# An antibody interface on an actinomycete BON domain-containing protein

The target is a BON domain-containing protein from Actinomycetes, and the sequence used here may represent a single domain of it. The site is mostly a surface of β-strands, where charged and hydrophobic side chains lie side by side, together with part of a helix and the C-terminal tail. The binder is an antibody Fv.

Target sequence: MRYEIRVDGHLSETLAEAFPELGHVVMAGQTVLFGPVVDEAQLYGLLARCQSLGLRVVEMRQLPE

Starting design: VH: QVQLVQSGAEVKKPGASVKVSCKGSGYTFTDYYIHWVRQAPGQRLEWIGEILPIIGLTYYNQKFKGRVTLTVDISASTAYMELSSLRSEDTAVYYCARDWTYDDGPRALDVWGQGTLVTVSS VL: DVVMTQSPLSLPVTPGEPASISCRSSQSLLNINGITNLNWYLQKPGQSPQLLIYGVSNRASGVPDRFSGSGSGTDFTLKISRVEAEDVGVYYCMQATKGPYTFGQGTKVEIK

Here is the predicted structure of the unmutated complex.
């Protein structure tokens, strides 16, 4: 399955590299992380990583195929 | 004033292709997904796909995968939807819409184009 | 795909009366981040859809206070406290939590 995770603010290149499994793009004052997610355990792991890095997750959605 | 303006009505034969344009103005075009939605006569609205202009990232409804291509011309602030191998059931009004993410998290299609009627008949 | 089911499909109303439209999803729309992307649109005769409600209960800019949304999980409601003549058209619910995005069948509101 694939997900999009939006975090508040512009992630630095260094901080974006903490998510090597995901693509990223900065837009509209936010950073959009996107890519494949194997299962819900990996999704929770990604969210926990955001929390541990002090990133505020604004929104997330499951992407089509 | 945010605005999406679409190209005019099209009449096509079965098996042909159609390309509908959607020009955005009044906002930073590259910062927001553009979605495509259609409405056949007497049918519900149906989501086709989306494109993120800044990087050309696309997602499609599996129903249309293989027949639909979404592209952008950033310099013209214009998105395009091309639908191939047209059938009579593809007769519909095709809309583009801007995806907006609100500060409190929810997202919605907040601005819609005027619609483009595509008629497929033999 | 998440199936969205609206009822009623046709809703004749007298001006000044309340109206209520139900929308149900085949799957929960609650995301693990607590956000529910359930939106309501009005398509007036001859027009493109316009956003009324986003995120279950938030009115879009310029939408009158007589429109309100509520619900959670799989059950959602749009209410119009006092229907006016300008409110005629087809109302659609839409989910944007799980791709592909999907719409209800529409509810045609008309003055009787």
């Amino acid at each position: 399955m694939r997900y999009e995770i939006r975090v508040d603010g512009h992630l630095s290149e260094t901080l974006a590299e903490a998510f090597p499994e995901l693509g990223h793009v900065v837009m509209a004052g936010q950073t959009v992380l996107f890519g494949p997610v194997v299962d819900e355990a990996q999704l929770y792991g990604l969210l926990a990583r955001c929390q541990s890095l002090g990133l505020r997750v604004v929104e997330m959605r499951q992407l089509p195929e | 004033q945010v605005q999406l303006v679409q190209s005019g009505a099209e009449v096509k034969k079965p098996g042909a292709s159609v390309k509908v344009s959607c020009k955005g103005s009044g906002y930073t075009f590259t910062d927001y997904y553009i979605h495509w939605v259609r409405q056949a006569p007497g049918q519900r609205l149906e989501w086709i796909g989306e494109i993120l202009p800044i990087i050309g990232l696309t997602y499609y409804n599996q129903k249309f995968k293989g027949r639909v291509t979404l592209t952008v011309d950033i310099s013209a602030s214009t998105a395009y939807m091309e639908l191939s191998s047209l059938r009579s059931e593809d007769t519909a009004v095709y809309y583009c819409a801007r995806d907006w993410t609100y500060d409190d998290g929810p997202r919605a299609l907040d601005v819609w184009g005027q619609g483009t009627l595509v008629t497929v008949s033999s | 795909d998440v199936v969205m089911t609206q009822s009623p499909l046709s809703l004749p109303v007298t001006p000044g009366e309340p109206a209520s439209i139900s929308c149900r999803s085949s799957q929960s729309l609650l995301n693990i981040n607590g956000i529910t992307n359930l939106n309501w649109y009005l398509q007036k005769p001859g027009q493109s859809p316009q956003l009324l409600i986003y995120g279950v209960s938030n009115r879009a800019s310029g939408v009158p206070d007589r429109f309100s949304g509520s619900g959670s999980g799989t059950d959602f409601t749009l209410k119009i406290s006092r229907v006016e003549a300008e409110d005629v058209g087809v109302y659609y619910c839409m989910q944007a939590t799980k791709g592909p995005y999907t719409f209800g069948q529409g509810t045609k509101v008309e003055i009787k």

Residues are numbered sequentially along each chain, not by an antibody scheme. All structures and binding effects described here are predicted by computation, and none is measured in a laboratory. Each mutant carries one swap and is compared with the running best, which is initially the starting design.

## CDR-H2 and CDR-L1

The first mutant, heavy-chain p.Leu52Tyr in CDR-H2, has weaker predicted binding. Leucine rests against target Met27, whereas tyrosine meets target Val25 and the antibody sits differently. The larger, flatter side chain may not fit the space that leucine occupies.

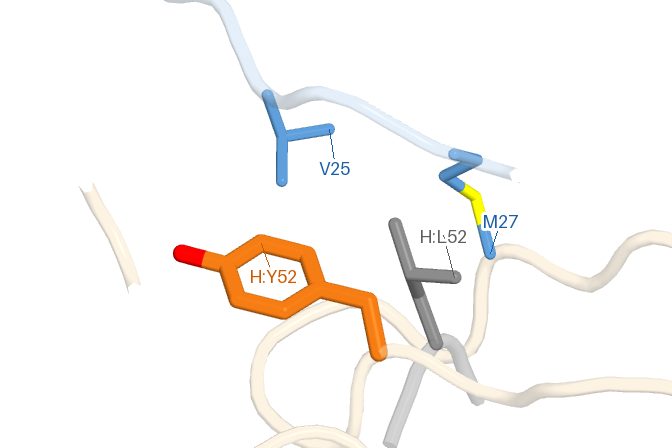
Heavy-chain p.Leu52Tyr, with the old side chain in gray, the new one in orange, and target Val25 and Met27 in blue. Each close-up shows one of several predicted models, with close polar atoms joined by dashes; the text follows the consensus of the predictions, so the two can differ.

With heavy-chain p.Tyr59Ile, in the same loop, predicted binding is much weaker. Tyrosine lies against target Arg2, Leu63 and Pro64, bridging the two ends of the target chain, and the mutant has no reliably modelled binding arrangement. A shorter, branched side chain probably cannot span this surface.

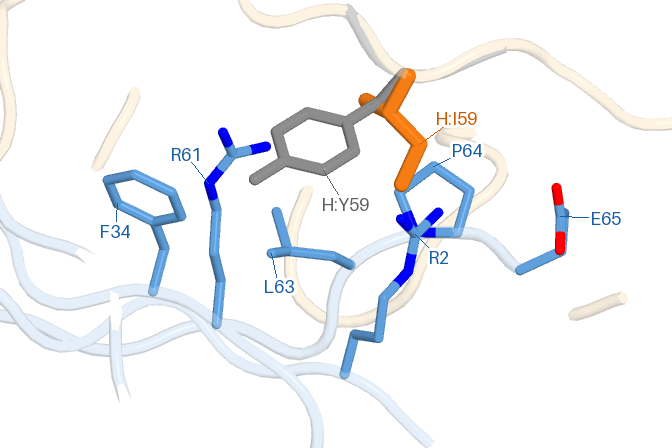
Heavy-chain p.Tyr59Ile laid onto the earlier pose, near target Arg2, Leu63 and Pro64.

Light-chain p.Asn31Tyr, in CDR-L1, makes predicted binding stronger. Asparagine contacts target Met60 and hydrogen-bonds to its backbone. Tyrosine gives up that bond but lies against target Tyr3, Met60 and Arg61 and forms a hydrogen bond to Gln62. The broader coverage plausibly outweighs the losses, which include the packing of heavy-chain Arg107 against target Glu59. This mutant becomes the running best.

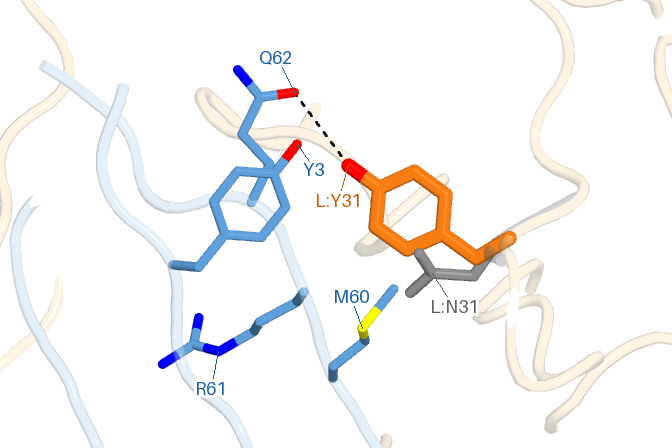
Light-chain p.Asn31Tyr with target Tyr3, Met60, Arg61 and Gln62.

Back in CDR-H2, heavy-chain p.Leu57Tyr gives much weaker predicted binding. Leucine makes a hydrophobic contact with target Phe34. Although tyrosine could in principle stack on that ring, the mutant cannot be placed with confidence, which suggests that its bulk or its hydroxyl is poorly accommodated.

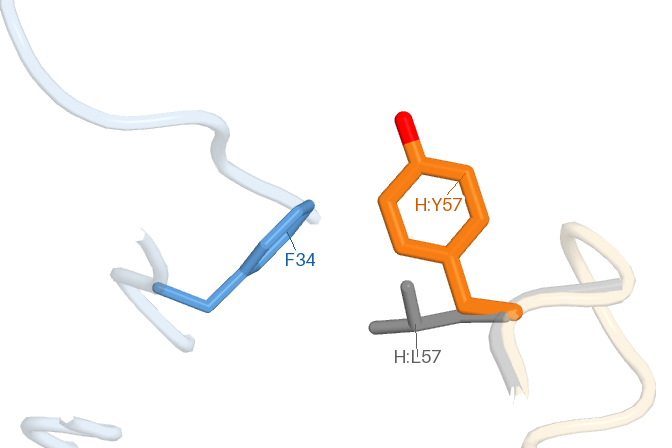
Heavy-chain p.Leu57Tyr laid onto the earlier pose, beside target Phe34.

## The charged strand surface and its borders

In CDR-H3, heavy-chain p.Arg107Gln leaves predicted binding far weaker. Arginine forms salt bridges with target Glu4 and Glu59, despite lying close to the like charges of Arg6 and Arg61. Neutral glutamine only grazes target Val26, in an altered pose. The salt bridges appear to be worth more than any relief from repulsion.

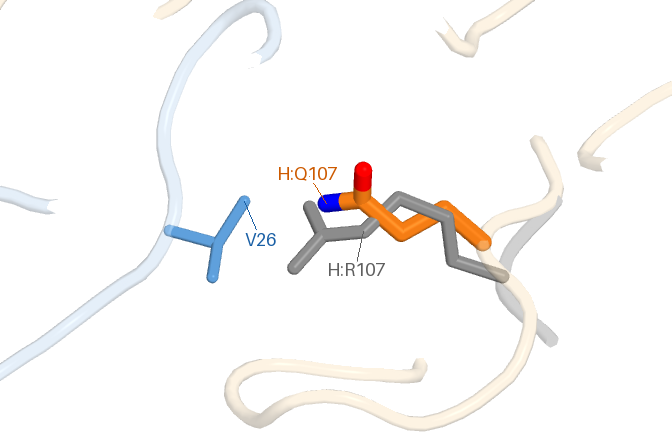
Heavy-chain p.Arg107Gln near target Val26, with the old binder laid onto the new pose.

For heavy-chain p.Tyr33Phe, in CDR-H1, predicted binding is much weaker. In the running best, tyrosine touches target Glu4 and Met27 and hydrogen-bonds to the glutamate. Phenylalanine contacts target Val25 and Met27 in a shifted complex. Since the swap removes only the hydroxyl, the bond to Glu4 probably helps to position the antibody.

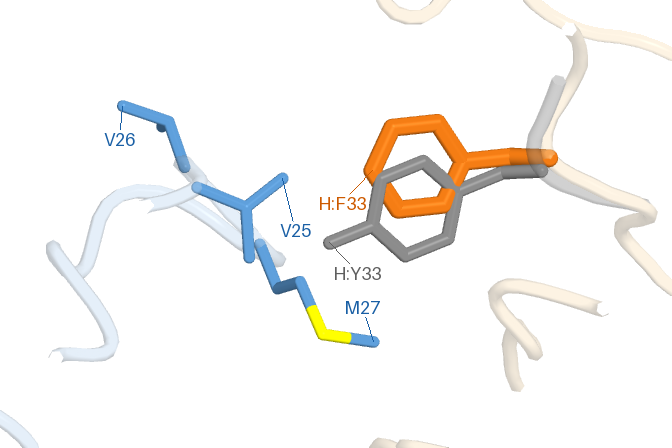
Heavy-chain p.Tyr33Phe near target Val25, Val26 and Met27, with the old binder laid onto the new pose.

The CDR-L3 swap light-chain p.Gly99Ser greatly weakens predicted binding. Glycine makes a backbone-to-backbone hydrogen bond with target Gln62, and no dependable pose emerges with serine. Serine has the same backbone groups, so the likely difficulty is crowding by its side chain or a loop conformation that favors glycine.

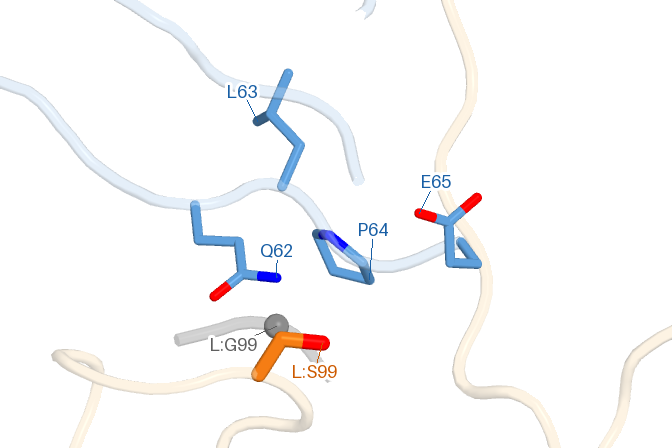
Light-chain p.Gly99Ser with target Gln62, Leu63, Pro64 and Glu65.

Heavy-chain p.Arg107Lys results in much weaker predicted binding. Lysine keeps the positive charge, yet the modelled complex becomes uncertain. Charge alone therefore seems insufficient: the broad guanidinium group of arginine may link target Glu4 and Glu59 in a way that a single amino group cannot.

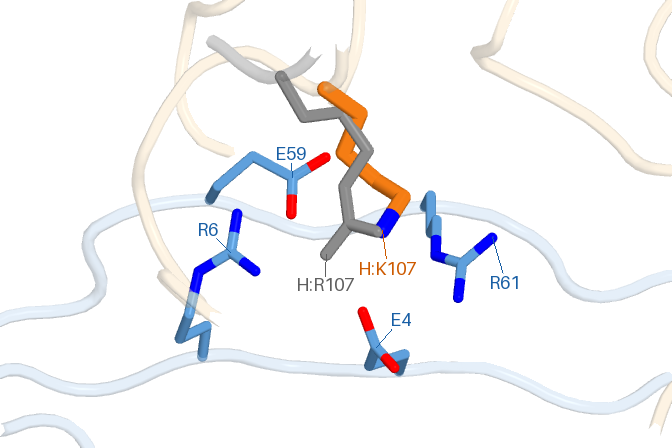
Heavy-chain p.Arg107Lys laid onto the earlier pose, among target Glu4, Arg6, Glu59 and Arg61.

With heavy-chain p.Tyr33Asn, predicted binding is far weaker, and no convincing pose is found. Asparagine can donate hydrogen bonds, but it is probably too short to reach target Glu4 or cover Met27. Together with the phenylalanine mutant, this suggests that the position needs both the ring and its hydroxyl.

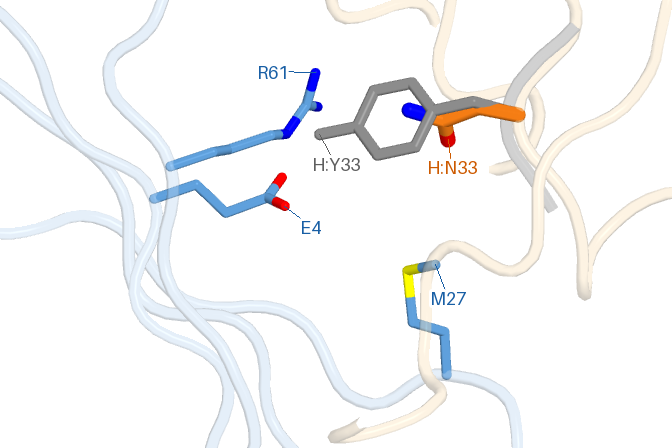
Heavy-chain p.Tyr33Asn laid onto the earlier pose, with target Glu4, Met27 and Arg61.

The mutant carrying heavy-chain p.Leu57Asp shows much weaker predicted binding. A carboxylate replaces the leucine that meets target Phe34, and the antibody has no well-defined placement. Burying a charge against an aromatic ring would be costly, so this position appears sensitive to polarity as well as size.

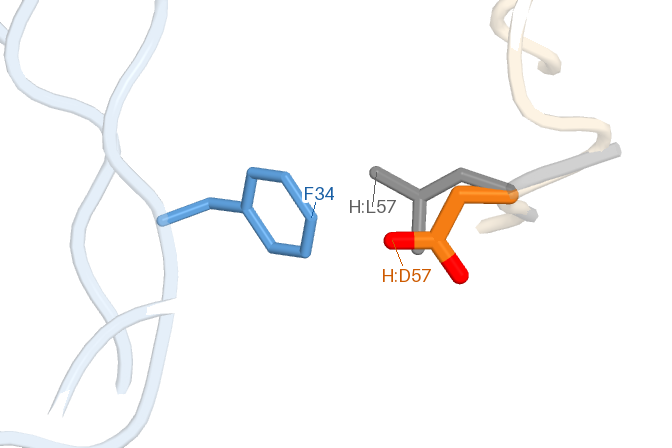
Heavy-chain p.Leu57Asp laid onto the earlier pose, beside target Phe34.

Heavy-chain p.Arg107Tyr makes predicted binding far weaker. Tyrosine offers bulk and a hydrogen-bond donor but cannot form salt bridges with target Glu4 and Glu59. The lack of a reliable pose suggests that neither feature makes up for them.

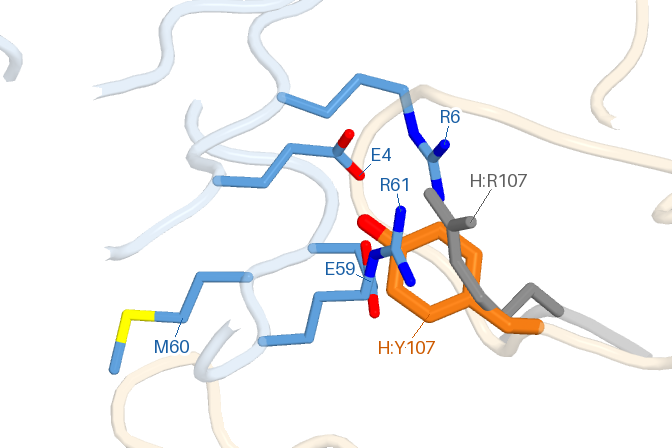
Heavy-chain p.Arg107Tyr laid onto the earlier pose, among target Glu4, Arg6, Glu59, Met60 and Arg61.

At the same position, heavy-chain p.Arg107Leu gives much weaker predicted binding. The antibody moves, and leucine keeps no consistent contact with the target. A nonpolar side chain presumably has little to offer the glutamates that pair with arginine.

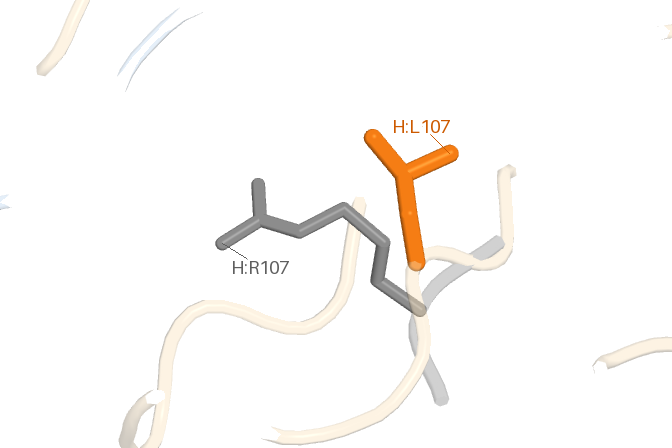
Heavy-chain p.Arg107Leu with the old binder laid onto the new pose and no target residue close enough to be drawn.

In CDR-H1, heavy-chain p.Asp31Tyr leaves predicted binding much weaker. Aspartate rests against Ala28 in a target loop, and the tyrosine mutant cannot be confidently positioned. That modest contact does not explain so large an effect.

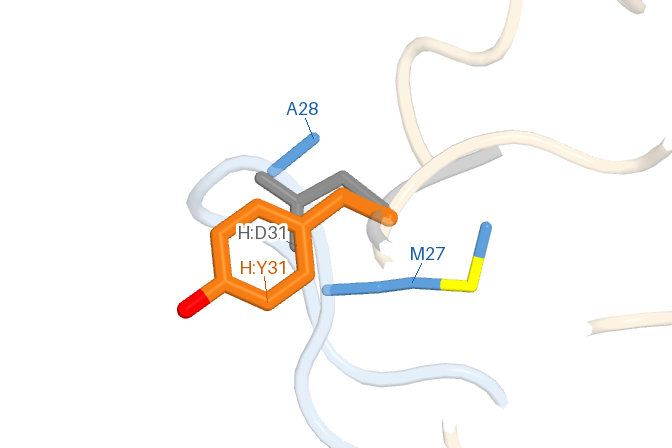
Heavy-chain p.Asp31Tyr laid onto the earlier pose, near target Met27 and Ala28.

## The helix, the C-terminal strand and the tail

For light-chain p.Ile32Ser, in CDR-L1, predicted binding is weaker. Isoleucine covers a hydrophobic patch formed by target Leu43, Tyr44, Leu47 and Met60, where helix meets strand. Serine instead hydrogen-bonds to the backbone of target His10, in a different pose. The new bond apparently does not repay the lost nonpolar packing.

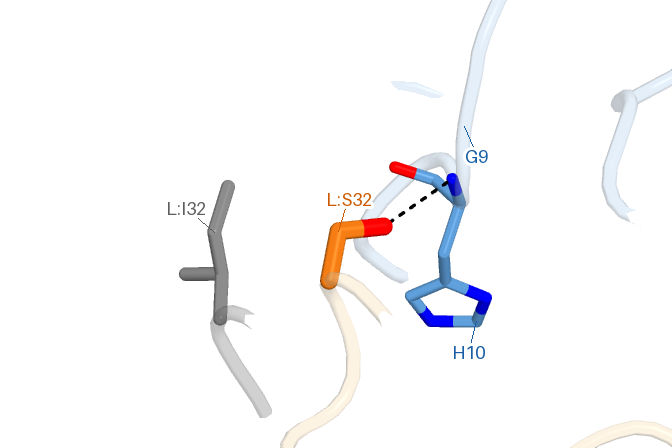
Light-chain p.Ile32Ser near target Gly9 and His10, with the old binder laid onto the new pose.

Light-chain p.Lys98Gln, in CDR-L3, produces much weaker predicted binding. Both side chains merely brush target Gln62, although the mutant also loses the hydrogen bond from light-chain Tyr31 to that residue. An indirect effect on loop shape or charge is possible, but the contacts do not clearly account for the size of the change.

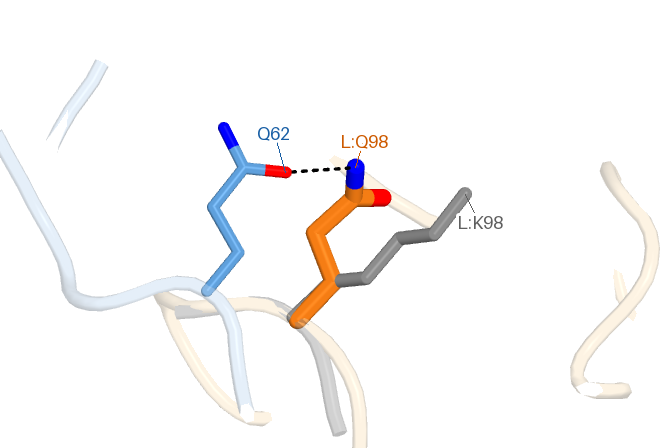
Light-chain p.Lys98Gln beside target Gln62.

With light-chain p.Tyr101Gln, also in CDR-L3, predicted binding is stronger. Tyrosine lies against target Arg61 and hydrogen-bonds to it, whereas glutamine scarcely reaches it. Elsewhere, light-chain Pro100 gains a contact with target Pro64, so the smaller side chain may let the loop settle against the tail, although the contacts explain the gain only in part. Light-chain Tyr31 again loses its bond to target Gln62, which argues that this loss alone does not explain the preceding mutant. The swap joins light-chain p.Asn31Tyr in the running best.

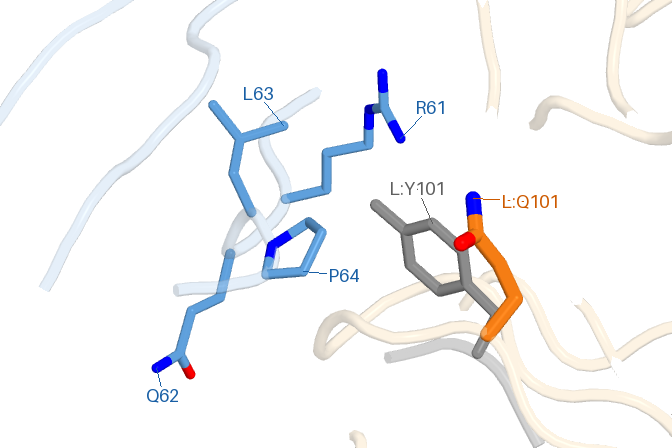
Light-chain p.Tyr101Gln with target Arg61, Gln62, Leu63 and Pro64.

Repeated on this background, heavy-chain p.Arg107Leu makes predicted binding far weaker. Arginine still pairs with target Glu4 and Glu59 in the running best, and the leucine mutant yields no trustworthy pose. The change in CDR-L3 does not appear to lessen the need for these salt bridges.

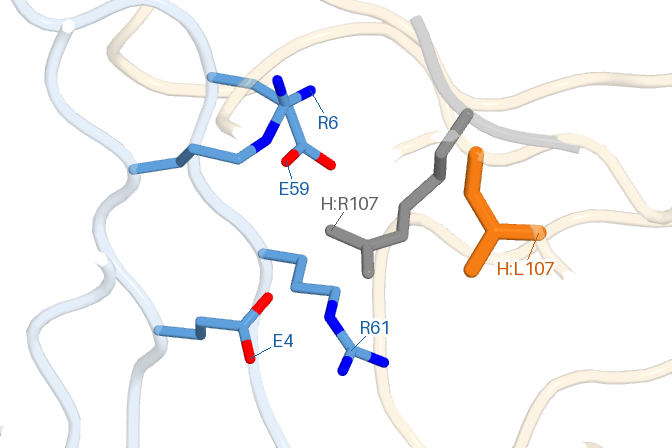
Heavy-chain p.Arg107Leu laid onto the earlier pose, among target Glu4, Arg6, Glu59 and Arg61.

Heavy-chain p.Tyr59Val, in CDR-H2, gives much weaker predicted binding. Valine retains the contact with target Pro64 but loses Arg2 and Leu63. In addition, heavy-chain Glu50 comes close to the like charge of target Glu4, and light-chain Tyr31 no longer rests against target Arg61. As with isoleucine, a compact aliphatic side chain seems to lack the reach of the ring.

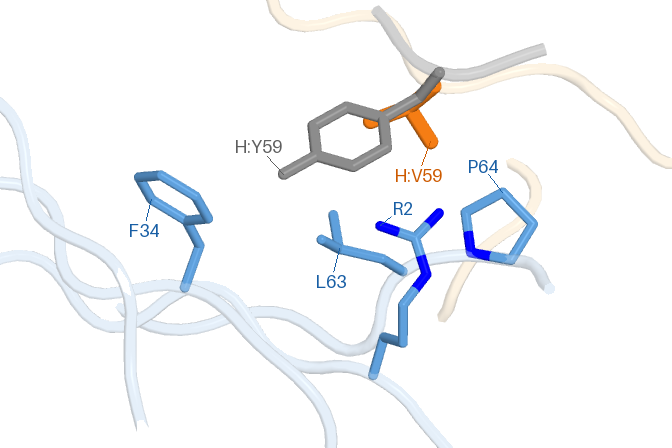
Heavy-chain p.Tyr59Val with target Arg2, Phe34, Leu63 and Pro64.

## The interface as a whole

The best design overall carries light-chain p.Asn31Tyr and p.Tyr101Gln, with the heavy chain unchanged. Its predicted binding is much stronger than that of the starting design, and its interface is modelled with confidence.

Final design: VH: QVQLVQSGAEVKKPGASVKVSCKGSGYTFTDYYIHWVRQAPGQRLEWIGEILPIIGLTYYNQKFKGRVTLTVDISASTAYMELSSLRSEDTAVYYCARDWTYDDGPRALDVWGQGTLVTVSS VL: DVVMTQSPLSLPVTPGEPASISCRSSQSLLYINGITNLNWYLQKPGQSPQLLIYGVSNRASGVPDRFSGSGSGTDFTLKISRVEAEDVGVYYCMQATKGPQTFGQGTKVEIK

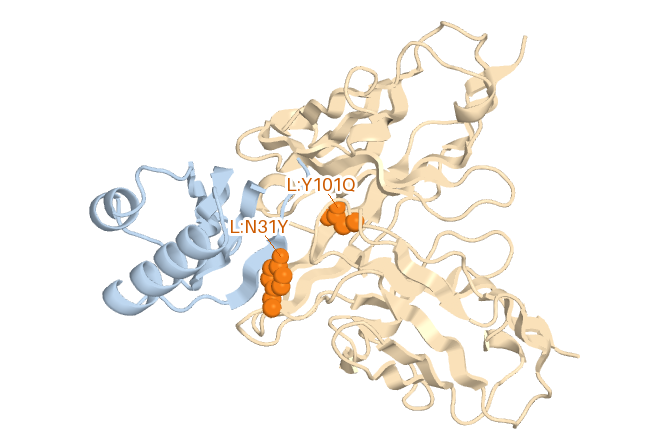
The final complex, with the target in pale blue, the binder in pale orange, and side chains that differ from the start as orange spheres.

The predictions favor a binder that meets the target's charged strands with precisely shaped polar groups. Heavy-chain Arg107 pairs with target Glu4 and Glu59, and heavy-chain Tyr33 presents a hydroxyl to Glu4. Heavy-chain Glu50 forms a salt bridge with target Arg61, although no mutant tests its importance. Around this center, the predictions favor nonpolar side chains of fitting size: heavy-chain Leu52 and Leu57 against target Met27 and Phe34, and light-chain Ile32 against the helix.

Tyrosine is preferred where there is a broad surface to span, at heavy-chain position 59 and light-chain position 31. Beside the target's tail, the preferred light-chain loop keeps Lys98 and Gly99 and has glutamine at position 101. The changes to avoid, on these predictions, are tyrosine at heavy-chain positions 31, 52 and 57, small polar or charged residues on the hydrophobic patches, shorter side chains at heavy-chain position 59, and even conservative swaps of heavy-chain Arg107 or Tyr33.